The target was a lysozyme inhibitor LprI family protein from Pseudomonadota.

Target sequence: MGAILPVQPSHAAGFDCKYAKTQVEHLICAQPELSRLDDQVKVLYDKIQGETAGRDGETGEWRDPMAKEQTHWRETVRDRCQDAACLKSAYVARIAAMKKNWADALDPEDR

Starting nanobody, numbered sequentially along the chain: QVQLQESGGGLVQPGGSLRLSCAASGSTSNVKIFGWYRQAPGKQREQVATIGRRGTTNYADSVKGRFTISRDNAKNTVYLQMNSLKPEDTAVYYCNAAELFYFGEPIESWGQGTQVTVSS

Predicted structure:
């Protein structure tokens, strides 16, 4: 069965699918629903980061609480999934948590 | 690259006011945060105020209630209104633009700076 494949698969928001290495990353890239959920996370991430990142006024250090939170979630939740159903649940919960916990950094339509 | 040009500095008496402007040009589409920083002689550069895409502001404690950061997206310009100026506000003030990315370090652009001197 020959599939007509157009342009290469969509770029997942958290990484370029050309560089997917783990089983989790391959699952996200291979399933359109997971890729769509990953894109939604990236949209929320970009909006929240744009309102919350900055330099600490006392230490001069760059602070990016959204980036720190995203890395923690990816390592302790997303990357521990072993199948697509786990990933879907993880992404749905992540999107809900981002909207709840970061509402002040989001536009009303994103909340 | 984002280019930043400050203006509005000068000499002012204590209690006076100044309004700094910073015009941004170049590839500004990824700039999410603008800021004003200052550096007094012999001190490290410190954050004065920042403003995000939706207008969320943050201020250093030393300037809260006296300084106001704002932005005019149509003119690609960010402002710092400085009221009730004190001698300790004397510094070179720098405009900053931060481009943020999902991967990689932020890219910051800085203006050349504008001198603010508060002296009687």

All structures and binding effects here were predicted by a model, and experiments might show otherwise.

The first trial changed the binder's R to K at position 53 and G to K at position 55, both in CDR2, and L to I at position 100 in CDR3. R53 had made a backbone hydrogen bond to target E51, G55 had grazed that residue, and L100 had rested against target Q49 and W62. Predicted binding was weaker, so the starting sequence remained the working design. The variant could not be placed reliably on the target, leaving the cause unclear.

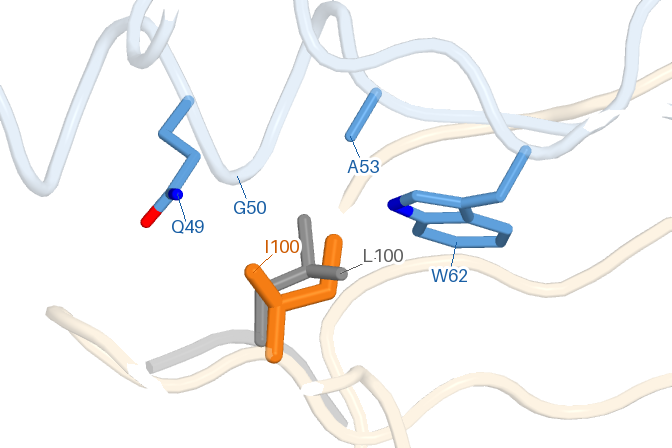
L to I at binder position 100, with the old side chain gray, the new one orange and target Q49, G50, A53 and W62 blue. Dashes in these pictures mark polar contacts in a single prediction; the text counts only contacts that most of the models share.

The second trial combined G to T at position 52, N to K at position 58, E to P at position 105 and E to D at position 108. G52 had only brushed target G50 and E51, while N58 and E105 had no lasting contacts. E108 had formed a salt bridge with target R55 and leaned on W62.

The result was expected to be a much stronger binder and became the working design. In CDR2, T52 packed against target E51 and hydrogen-bonded to it, while K58 bonded to the backbone of target R55. In CDR3, D108 kept the salt bridge without the W62 contact, and P105 stayed clear of the target. The new CDR2 bonds plausibly outweighed contacts lost at binder I33 and R53, though no replacement was tested alone.

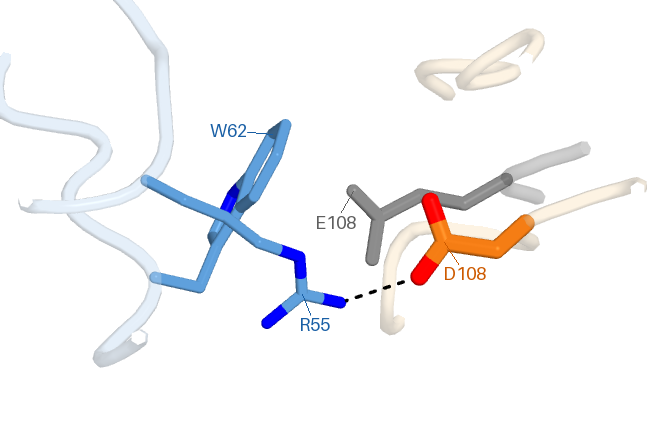
E to D at binder position 108, beside target R55 and W62.

The third trial changed I to F at position 33 in CDR1, where isoleucine had lightly touched target G50, A53, G54 and W62. Predicted binding was much weaker, and I33 stayed. The ring packed against target G50, A53 and W62, but hydrogen bonds from binder R54 to target D104 and binder F101 to target Q49 disappeared. The added bulk may have shifted the neighboring loops, gaining local contact at the expense of the wider fit.

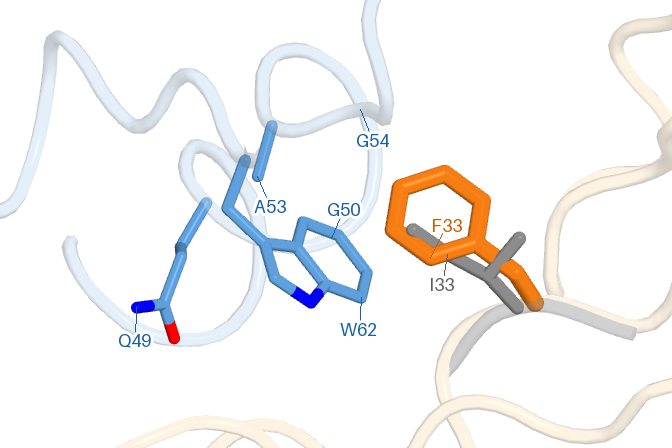
I to F at binder position 33, among target Q49, G50, A53, G54 and W62.

The fourth trial made one CDR3 replacement, A to G at position 98, removing a methyl group that had lain against target W62. Predicted binding was about the same, and the working design kept A98. Glycine hardly reached W62, and binder R54 lost a hydrogen bond to target L106. New packing by binder Q47, L100 and D108 may have offset those losses.

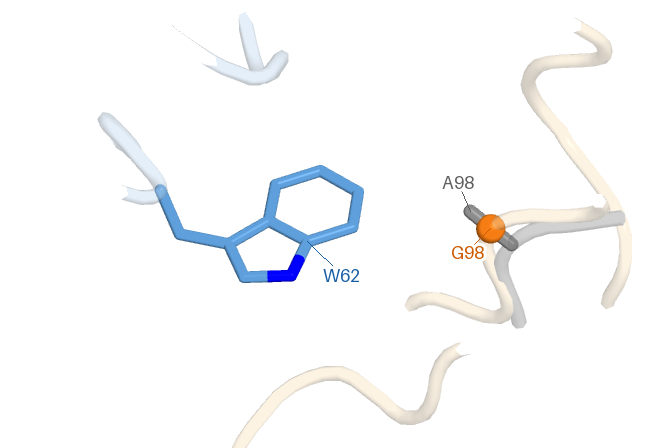
A to G at binder position 98, next to target W62.

The fifth trial paired I to S at position 33 with P to L at position 106. Both old residues had sat by target W62, I33 loosely and P106 packed against it. This variant was expected to be a far weaker binder and was dropped. No dependable bound structure emerged. Proline rings often sit well on tryptophan, so losing that fit was one possible cause, but the polar serine could also have mattered.

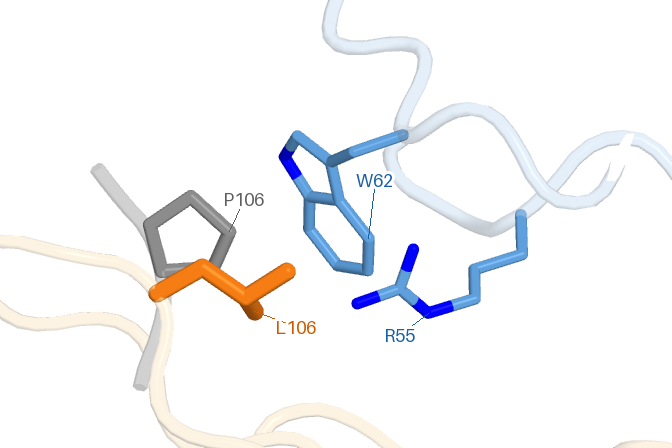
P to L at binder position 106, near target R55 and W62.

The sixth trial changed R to L at position 54 and T to F at position 56, both in CDR2. R54 had packed against target E51, A105 and L106, hydrogen-bonded to the backbone of D104 and L106, and formed a salt bridge with D107, but it lay near the target's positively charged R111. T56 had hydrogen-bonded to target E51.

Predicted binding was stronger, and both replacements entered the working design. L54 preserved the packing and a backbone hydrogen bond to target E51, while F56 lay against target E51 and D104. Binder R53 took over the salt bridge with D107, and binder K32 gained one with target D46. Leucine probably suited this spot because it covered the same surface without repelling R111.

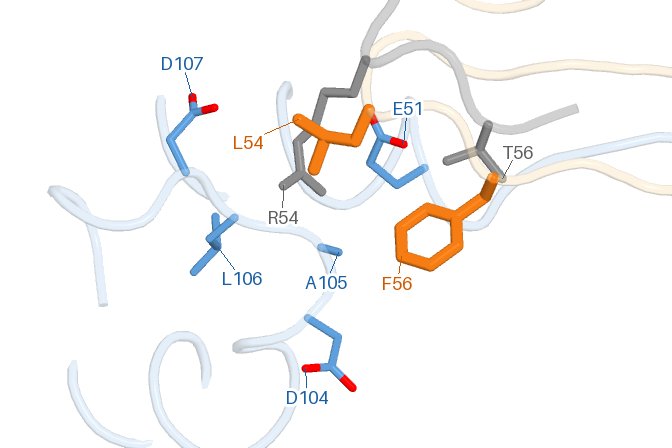
R to L at binder position 54 and T to F at position 56, with target E51, D104, A105, L106 and D107.

The seventh trial changed F to L at position 101 in CDR3. F101 had engaged target Q49 only through a backbone hydrogen bond. The variant was expected to be a stronger binder and was carried forward. L101 retained that bond, and new backbone hydrogen bonds linked binder Y102 to target Q49 and binder G104 to target W62, although binder K32 lost its salt bridge. The smaller side chain may have let the loop settle more closely.

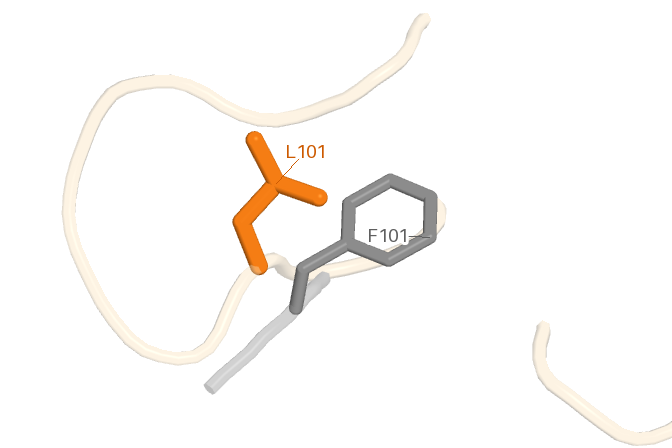
F to L at binder position 101, with no target residue near enough to be drawn.

The eighth trial combined K to N at position 32 in CDR1 with L to R at position 54. K32 had rested on target G50, and L54 on target E51 and A105. Predicted binding was weaker, so neither was kept. N32 still touched G50, while R54 reclaimed target D107 and binder R53 lost it. Arginine again sat near target R111, supporting the idea of charge repulsion, though N32 could have contributed.

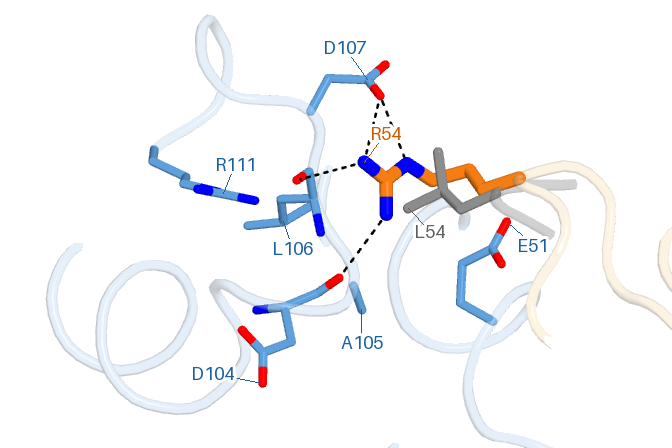
L to R at binder position 54, with target E51, A105, L106, D107 and R111.

In the ninth trial, R to A at position 53 came with P to K at position 105. R53 had formed the salt bridge with target D107, whereas P105 had only skimmed target W62. Predicted binding was much weaker, and the working design stood. The variant had no trustworthy placement, but removal of the charge pair was a reasonable suspect.

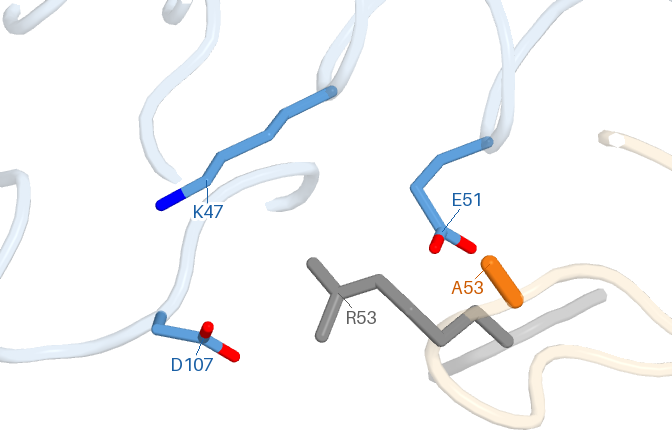
R to A at binder position 53, near target K47, E51 and D107.

The tenth trial changed F to V at position 56 and Y to F at position 102. F56 had packed against target E51. Y102 had lain against target A13 and Y45, with backbone hydrogen bonds to Y45 and Q49. Predicted binding was essentially unchanged, and the pair was not adopted. V56 scarcely reached E51, but F102 kept the backbone bonds and packed against target G14 and Y45, while binder K32 regained its salt bridge. Neither the ring at position 56 nor the tyrosine hydroxyl appeared essential here.

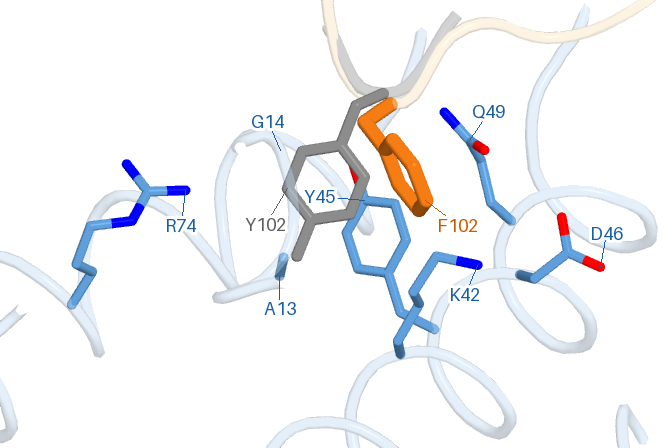
Y to F at binder position 102, among target A13, G14, K42, Y45, D46 and Q49.

The eleventh trial brought together T to A at position 52, R to I at position 53 and F to L at position 103. T52 had hydrogen-bonded to target E51, R53 had paired with target D107, and F103 had grazed target A67. The result was expected to be a much weaker binder and was set aside. Its binding geometry was uncertain, but depriving the acidic target residues of polar partners was a likely cost.

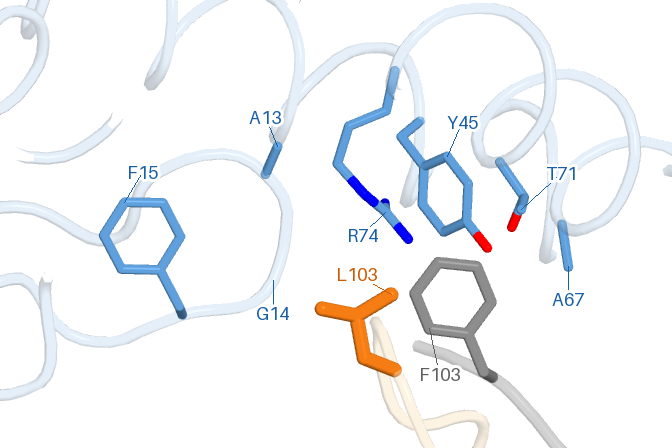
F to L at binder position 103, with the variant laid onto the earlier design's pose near target F15, Y45, A67 and R74.

The twelfth trial changed R to E at position 53, G to A at position 55 and F to I at position 103. R53 had supplied the bridge to target D107, while G55 and F103 had made glancing contact with target E51 and A67, respectively. Predicted binding was far weaker, and all three were discarded. E53 only brushed target E51, A55 had no stable contact, and I103 just reached target F15. A negative charge facing an acidic patch probably did much of the harm.

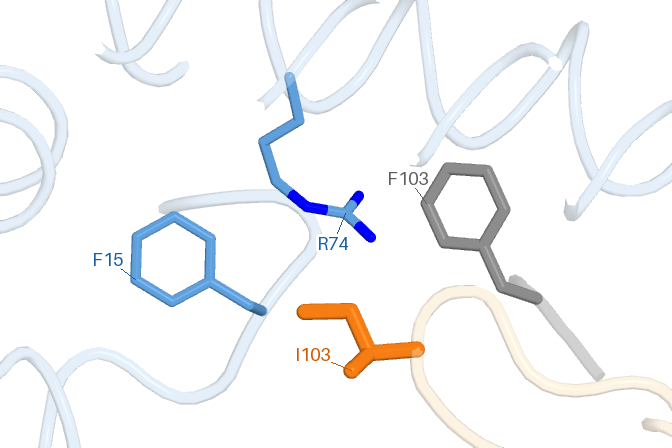
F to I at binder position 103, with the old binder laid onto the new pose near target F15 and R74.

The thirteenth trial paired R to K at position 53 with D to Y at position 108. The old residues had formed salt bridges with target D107 and R55, respectively. This variant was expected to be a far weaker binder and was not kept. No reliable complex was obtained. Tyrosine removed the charge that complemented R55, and lysine, though positive, may not have reproduced arginine's reach or hydrogen bonding.

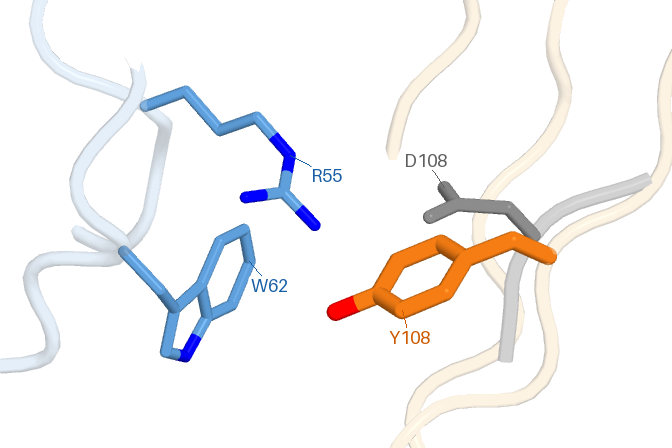
D to Y at binder position 108, with the variant laid onto the earlier design's pose beside target R55 and W62.

The fourteenth trial changed T to H at position 52, Y to H at position 102, F to Q at position 103 and P to Y at position 106. On the target, T52 had engaged E51, Y102 had contacted A13, Y45 and Q49, F103 had skimmed A67, and P106 had rested on W62. Predicted binding was much weaker, leaving the working design as it was. With several contact sites altered and no credible bound arrangement, the loss could not be traced to one replacement.

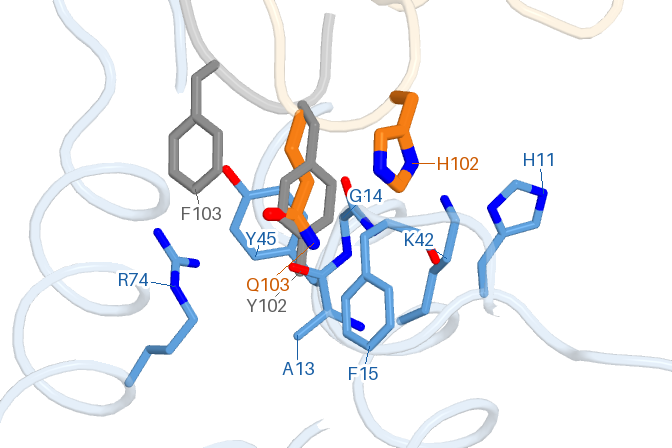
Y to H at binder position 102 and F to Q at position 103, with the variant laid onto the earlier design's pose near target A13, G14, F15, K42 and Y45.

The fifteenth trial combined F to M at position 34 in CDR1 with A to I at position 98 and F to G at position 103 in CDR3. Neither F34 nor A98 had a persistent contact in the working design, and F103 had only grazed target A67.

Predicted binding was stronger, and this became the working design. I98 packed against target R55 and W62, while M34 and G103 made no lasting contact. Binder I33, Q47 and L54 gained packing against target W62, G57 and L106, respectively, although binder L101 and Y102 lost their backbone bonds to the target helix. Isoleucine plausibly filled space beside the tryptophan, but its effect was not isolated.

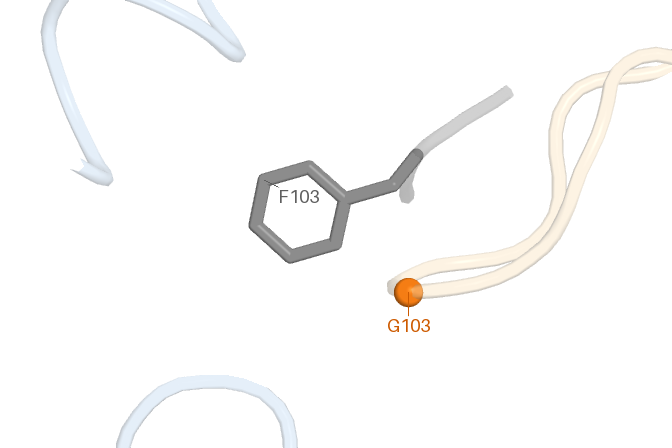
F to G at binder position 103, with the old binder laid onto the new pose and no target residue near enough to be drawn.

The sixteenth trial changed T to S at position 52 and L to T at position 100. T52 had packed against and hydrogen-bonded to target E51, and L100 had covered target Q49 and W62. The variant was expected to be a much weaker binder and was rejected. Both new residues kept those contacts, and T100 even added a hydrogen bond to Q49, while binder K58 lost its bond to target R55. The contacts did not readily explain so large a drop, though reduced nonpolar surface may have contributed.

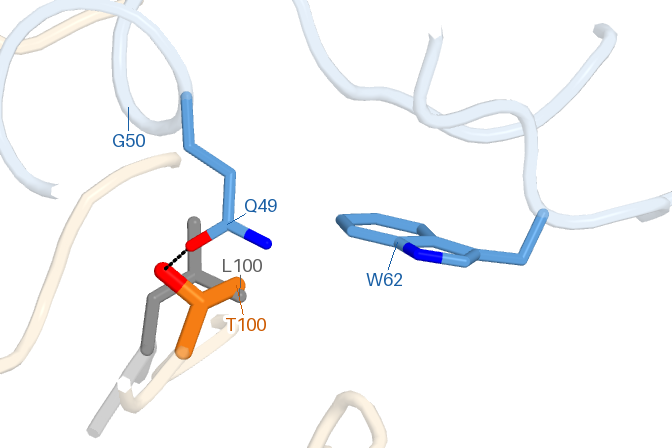
L to T at binder position 100, beside target Q49, G50 and W62.

The best design overall came from the fifteenth trial and was expected to be a much stronger binder than the start. It carried the new residues M34, T52, L54, F56, K58, I98, L101, G103, P105 and D108.

Final sequence: QVQLQESGGGLVQPGGSLRLSCAASGSTSNVKIMGWYRQAPGKQREQVATITRLGFTKYADSVKGRFTISRDNAKNTVYLQMNSLKPEDTAVYYCNAIELLYGGPPIDSWGQGTQVTVSS

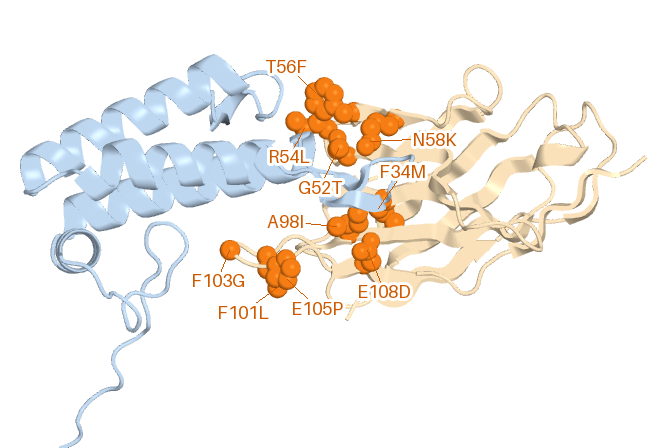
The whole final complex, with the target pale blue, the binder pale orange and side chains that differ from the start as orange spheres.

Against the target's acidic E51 and D107, the predictions favored a CDR2 with hydrogen-bonding threonine at position 52, arginine at 53 and nonpolar leucine at 54. Around target W62 they favored nonpolar packing from binder I33, I98, L100 and P106. Target R55 was met by an acidic side chain at binder position 108 and by hydrogen bonds to its backbone from binder Q47 and K58. Tyrosine or phenylalanine at binder position 102 suited target Y45, leucine was preferred to phenylalanine at 101, and position 103 needed no large side chain.

The predictions disfavored phenylalanine at binder position 33. They also went against variants that replaced binder R53, returned positive charge to position 54, removed the acid at 108, or altered T52, L100 or P106, though those warnings rested on replacements made in combination.